# Side-chain changes in a minibinder against a molybdopterin synthase sulfur carrier subunit

The site on this Thermoproteaceae molybdopterin synthase sulfur carrier subunit posed a mixed chemical problem: aromatic and aliphatic side chains lay beside both acidic and basic ones. A binder had to cover the nonpolar surface while accommodating the surrounding charges.

Target sequence: MECTARIRLRFAGVLKIFAGDNEISMEVPCGSTIRDLITKLGSSNPKLFSRLMDGKELMPDIYIAINDIDIRLLKDLATPLKDNDVVLFLSYIHGG

Starting binder sequence: MRRRIPEVIPRLATGSDEVRRELREVLRELKEKGDRRSIKDFKRQVKKFYSMLMEVIPSEKTKKFIEENAKKALSIIEKFL

Here is the predicted structure of the unmutated complex.
Amino acid sequence: MECTARIRLRFAGVLKIFAGDNEISMEVPCGSTIRDLITKLGSSNPKLFSRLMDGKELMPDIYIAINDIDIRLLKDLATPLKDNDVVLFLSYIHGG
Amino acid sequence: MRRRIPEVIPRLATGSDEVRRELREVLRELKEKGDRRSIKDFKRQVKKFYSMLMEVIPSEKTKKFIEENAKKALSIIEKFL
């Protein structure tokens, strides 16, 4: 029996353009982290992935919160996800 | 080029004294170069970041925390203008 968590991803700033919507839903295996979520997102949307990540690190202008809590106050990209979590991705930088 | 300024701004949301020290370092460097335009642009970007954050965060408690952090950051920037 497979366990999955349903995650709501919200996008703000230029990230809405890369995502194509201000909110999407994804299913991830139970025990997945923010990094795993981003990796899975990248499988279907490589351009969004490249906007979020520089190698293994987040691009420096990216803000991420899970249920309104900045992941820098948690375990950063290693922060575990739970069913019905809301993950906000925000970039305040946009082209010209 | 753009990396120093973007790196500091999202981290301000944590309310960390360490991040505020980094903010002062960035501002000091800009002031030493006489680059008042970049300091004003930096202030605008901080306001934009917090404004966007305030619009997407639903919790009133978190909004209040963000608002107080924004006041502190903007107060620091004003001292370099």

All structures, and every gain, loss or neutral effect described here, were computed rather than measured. Mutations always refer to the binder, and each variant was built on and compared with the best design so far.

## 1. I57->A

Predicted binding after I57->A deteriorated. The loop isoleucine had packed against target D68, and the alanine variant had no reliable pose. The shorter side chain may have left this loop poorly supported.

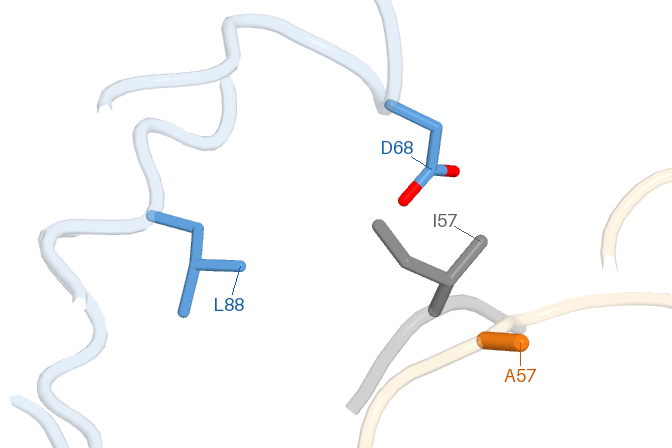
I57->A near target D68 and L88, with the old side chain gray, the new one orange and target residues blue. These views use one predicted model apiece and draw its polar contacts as dashes; a bond that most other predictions lack is treated as absent in the text.

## 2. E7->L, I9->Q, L53->Y

With E7->L, I9->Q and L53->Y, the binder was predicted to rank far below the best design so far. The original residues had touched target P60, Y92 and Y63, respectively. No dependable complex emerged, so the cause could not be located.

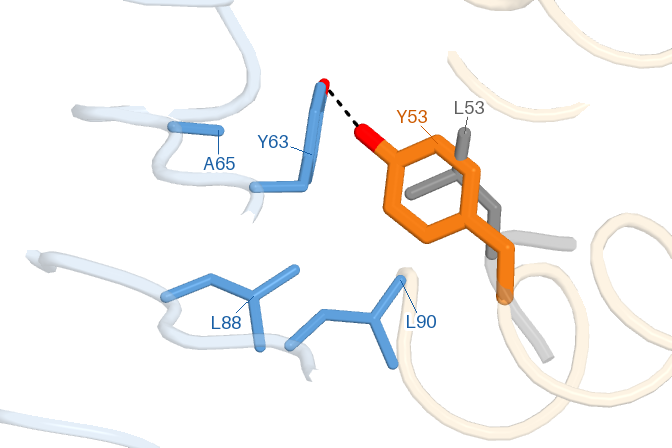
L53->Y near target Y63, L88 and L90.

## 3. P58->R

For P58->R, the prediction was a large gain in affinity, and the mutation was carried forward. Proline had packed on target D68, whereas arginine hydrogen-bonded to it through the backbone, and binder S59 gained packing there. Unlike proline, arginine has a backbone NH to donate, which may have outweighed its proximity to the positive target residues R8 and R10.

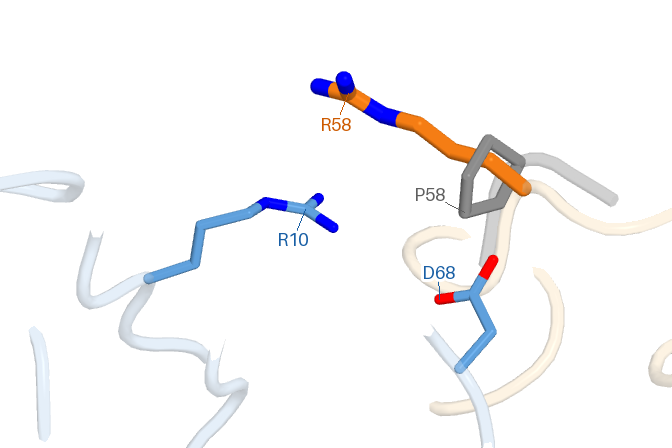
P58->R near target R10 and D68.

## 4. M52->Q

Introducing M52->Q gave much looser modelled binding. Methionine in helix 3 had packed on target Y92, and glutamine touched both Y92 and L90. Lost contact therefore did not explain the result; placing a polar amide against nonpolar surface probably carried a desolvation cost.

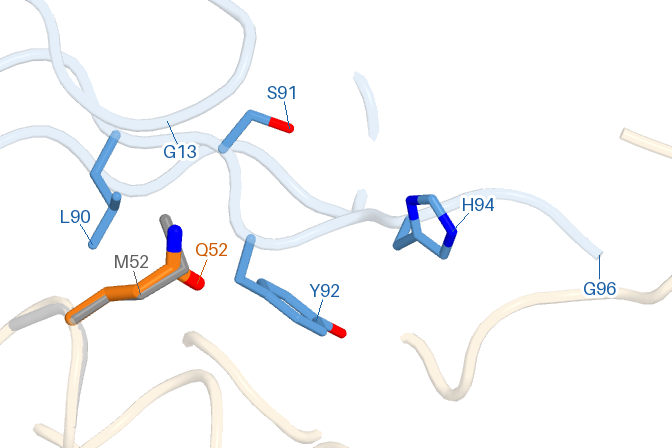
M52->Q near target L90, Y92 and H94.

## 5. P6->L, Q45->F, T62->I

Predicted binding after P6->L, Q45->F and T62->I improved, and all three were retained. Binder L6 kept the backbone hydrogen bond to target Y92 and packed on Y92 and I93, as did F45, where glutamine had only grazed Y92. Binder I62 traded a hydrogen bond to the target D68 backbone for packing. Greater nonpolar coverage plausibly helped, although no mutation was tested alone.

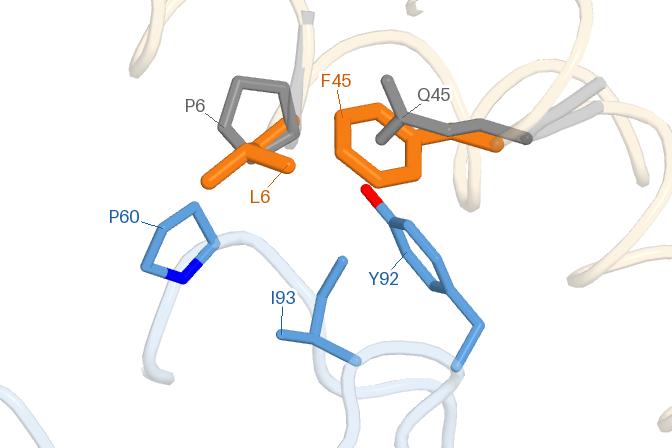
P6->L and Q45->F near target P60, Y92 and I93.

## 6. E7->W, I57->N, R58->Q

With E7->W, I57->N and R58->Q, the binder was expected to fall far below the best design so far. Binder W7 and N57 still touched target P60 and D68, respectively, but Q58 lost the backbone hydrogen bond to D68 and the packing on target R10. Binder V56 also lost its hydrogen bond to R10, suggesting a loosened loop.

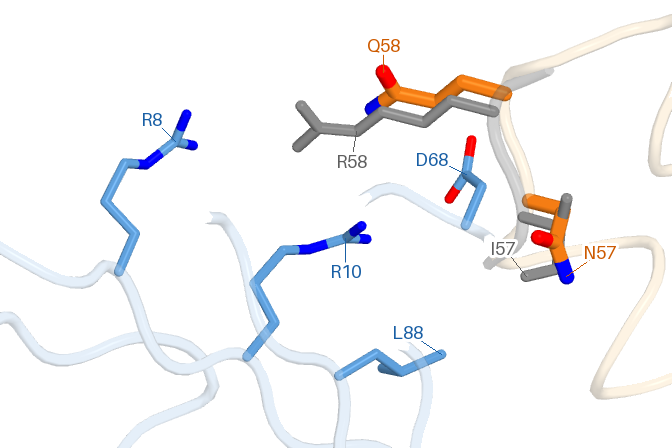
R58->Q and I57->N near target R8, R10 and D68.

## 7. L6->K, F49->Y, V56->K

For L6->K, F49->Y and V56->K, the estimate was a large loss in affinity, with no credible pose. The original residues had together covered target Y63, L88, L90, Y92 and I93. Two charges and a hydroxyl probably suited this largely nonpolar surface poorly.

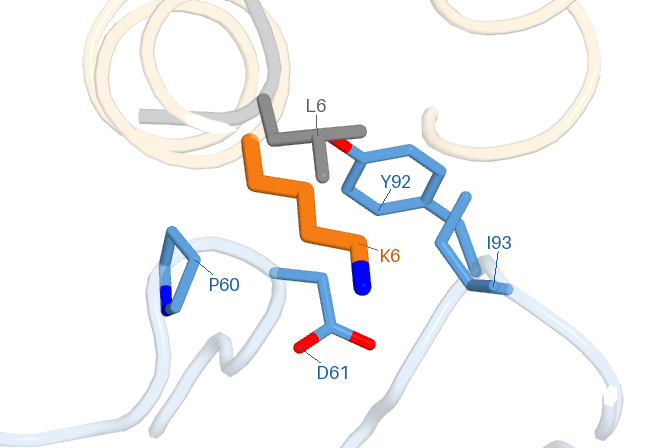
L6->K, overlaid on the earlier design's pose, near target P60, Y92 and I93.

## 8. E7->L, P10->K, I57->V

Introducing E7->L, P10->K and I57->V gave much weaker predicted binding. Binder L7 and V57 kept their partners. Binder P10 had packed on target D61, Y63 and Y92, whereas lysine hydrogen-bonded to the backbone of target M59, P60 and I62, close to the like-charged R72. The new bonds may not have repaid the lost aromatic packing.

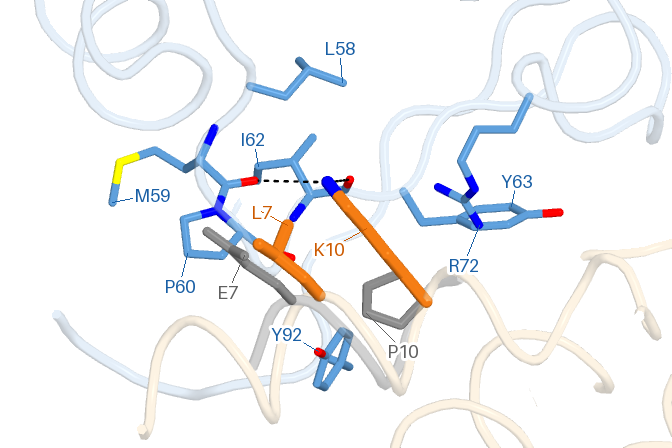
P10->K and E7->L near target P60, Y63, R72 and Y92.

## 9. R3->M, I5->L, F49->L

Computed binding after R3->M, I5->L and F49->L deteriorated sharply. Binder M3 lacked arginine's salt bridge to target D54, and position 5 lost a marginal contact with target Y92. Binder F49 had spanned target Y63, L90 and Y92, but leucine reached only Y92. Both the lost charge pair and the reduced coverage could have contributed.

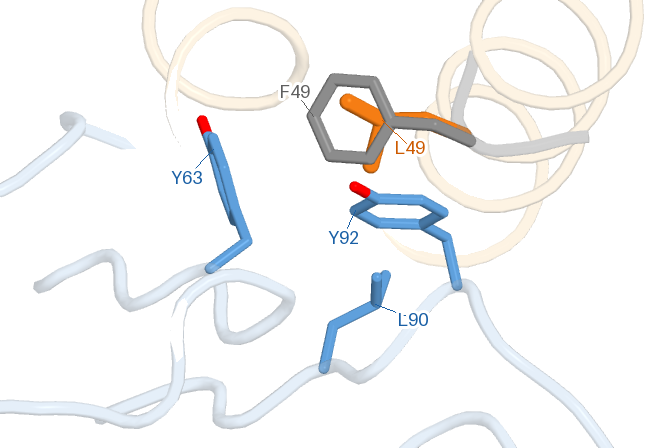
F49->L near target Y63, L90 and Y92.

## 10. R3->K, L53->I, R58->Y

With R3->K, L53->I and R58->Y, the binder's predicted standing was far below the best design so far. Binder I53 added target L90 to its Y63 contact, and Y58 kept the backbone hydrogen bond to target D68. Binder K3, although positive, lost the salt bridge to target D54, a possible but unisolated cause.

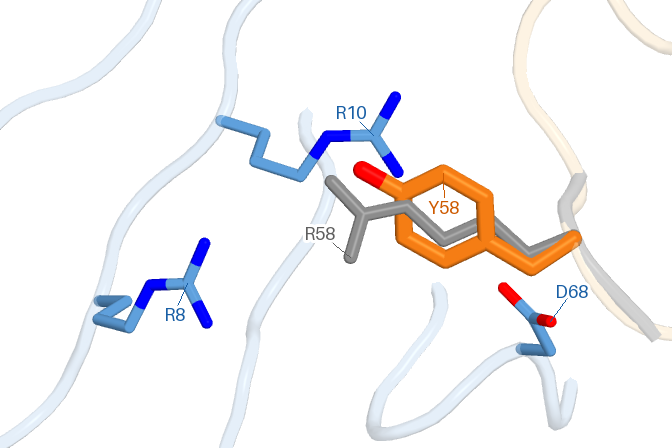
R58->Y near target R8, R10 and D68.

## 11. E7->L, L53->F, S59->D

For E7->L, L53->F and S59->D, the prediction was a steep drop in affinity, and the binder could not be placed with confidence. The original residues had contacted target P60, Y63 and D68, respectively. Aspartate may have been repelled by D68, and phenylalanine may have crowded Y63.

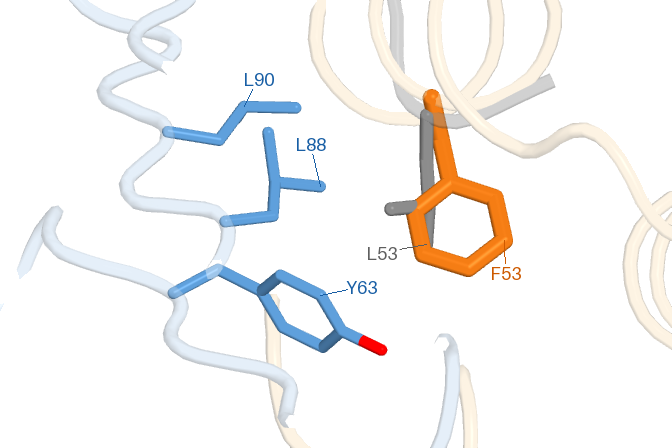
L53->F near target Y63, L88 and L90.

## 12. R11->A, D41->E, E60->P

Introducing R11->A, D41->E and E60->P gave tighter modelled binding, and all three were kept. Binder A11 still packed on target R72, without arginine's positive charge, while positions 41 and 60 made no steady contact before or after. Binder R3 gained a salt bridge to target E57 and a hydrogen bond to the target L58 backbone, although L6 and P10 each lost some packing. Reduced repulsion was a plausible but untested explanation.

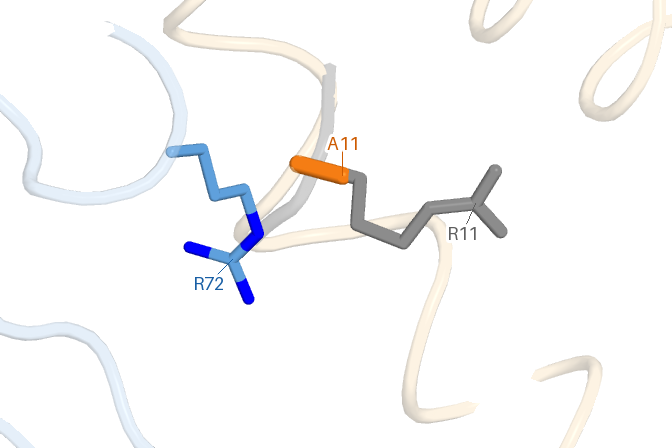
R11->A near target R72.

## 13. V56->M

Predicted binding after V56->M remained comparable, and valine was retained. Methionine preserved the backbone hydrogen bond to target R10 and the packing on L88, and added packing on target R10 and A12. The position apparently tolerated a longer nonpolar side chain without benefiting from it.

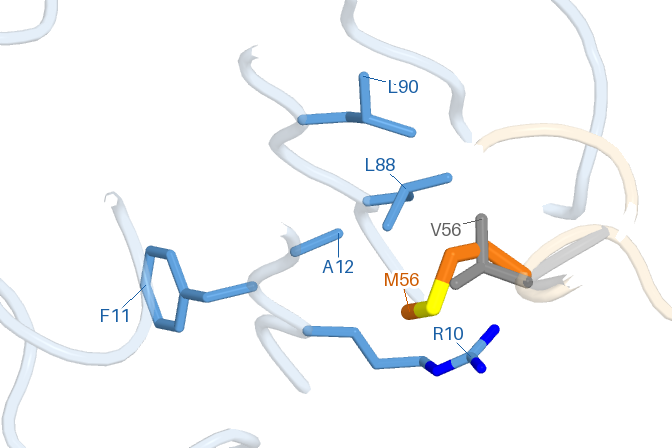
V56->M near target R10, A12 and L88.

## 14. L6->P, M52->E, I62->T

With L6->P, M52->E and I62->T, the binder was computed to rank far below the best design so far. Binder P6 lost target I93, E52 lost target Y92, and T62 still touched target D68. Binder R3 also lost both salt bridges. The result was consistent with position 52 disfavoring polar groups, as in variant 4.

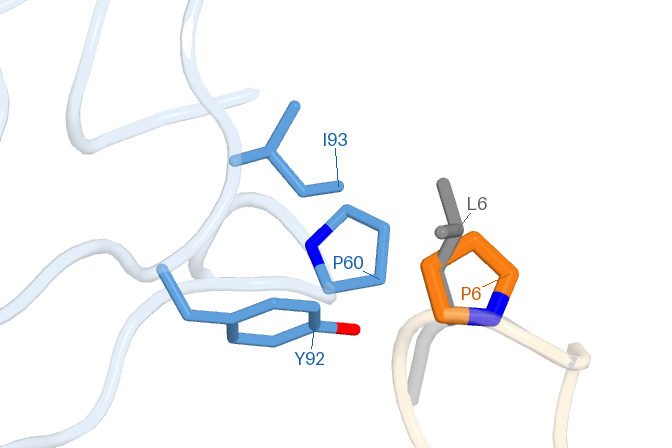
L6->P near target P60, Y92 and I93.

## 15. E7->L, A13->S, L53->F

For E7->L, A13->S and L53->F, the expected effect was a large loss in affinity. Binder L7 removed a negative charge near target E57, and S13 gained a hydrogen bond to target D70, yet F53 kept only target Y63 and lost L90. The ring may have fitted poorly, but every variant with an aromatic residue here also carried E7->L.

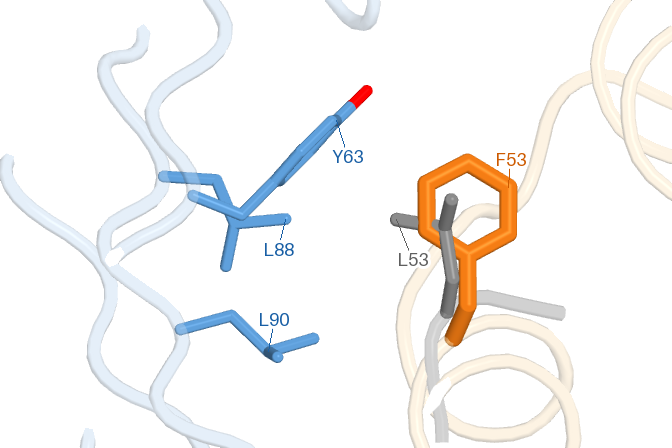
L53->F near target Y63, L88 and L90.

## 16. T14->H, F49->W, F65->I

Introducing T14->H, F49->W and F65->I gave much looser predicted binding. Binder H14 kept target R72 and L73, W49 lost target L90, and binder R3 lost its bonds to target E57 and L58. Position 65 had no steady target contact in either form, so any effect there was probably indirect.

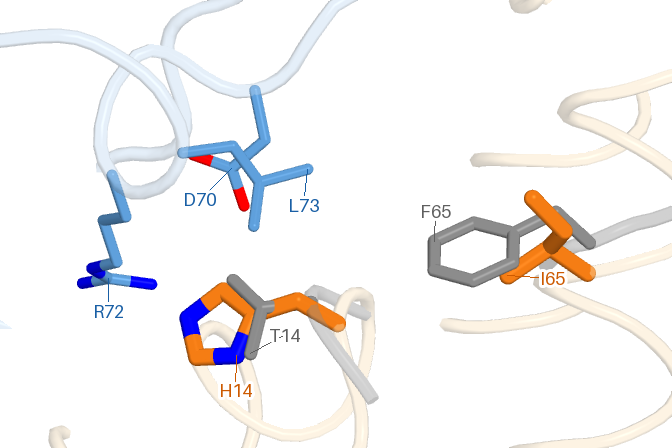
T14->H and F65->I near target D70, R72 and L73.

## The resulting design

Variant 12 was the best overall, with a confidently modelled interface and a predicted ranking far above the start. It carried P6->L, R11->A, D41->E, Q45->F, P58->R, E60->P and T62->I.

Final binder sequence: MRRRILEVIPALATGSDEVRRELREVLRELKEKGDRRSIKEFKRFVKKFYSMLMEVIRSPKIKKFIEENAKKALSIIEKFL

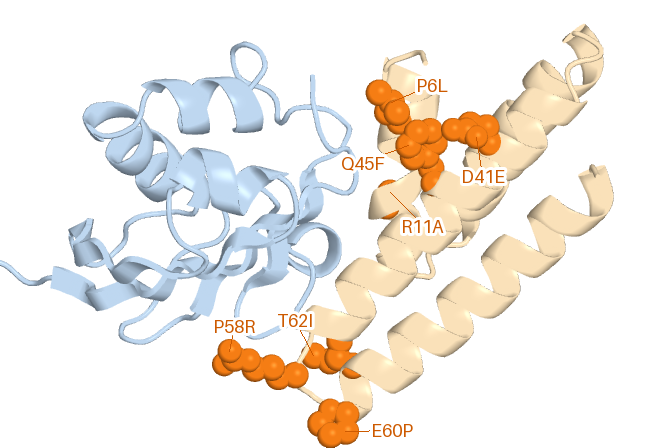
The final complex, with the target pale blue, the binder pale orange and side chains differing from the start as orange spheres.

## What the predictions favored

The predictions favored nonpolar coverage of target Y63, L88, L90, Y92 and I93. Helix 3 supplied it through F45, F49, M52, L53 and valine or methionine at 56, and helix 1 through L6, I9 and P10. Beside this patch, the binder loop was best served by isoleucine at 57 and by backbone hydrogen bonds from R58 and S59 to target D68. At the edges, the best design paired binder R3 with target D54 and E57 and placed a small, neutral A11 against target R72.

The clearest changes to avoid were a polar side chain at binder position 52, truncation at 57 and proline at 58. Combined mutations also argued, less directly, against lysine at 6, 10 or 56, aspartate at 59, aromatic rings at 53, and replacing R3 or F49. Additional contacts alone did not ensure better predicted binding.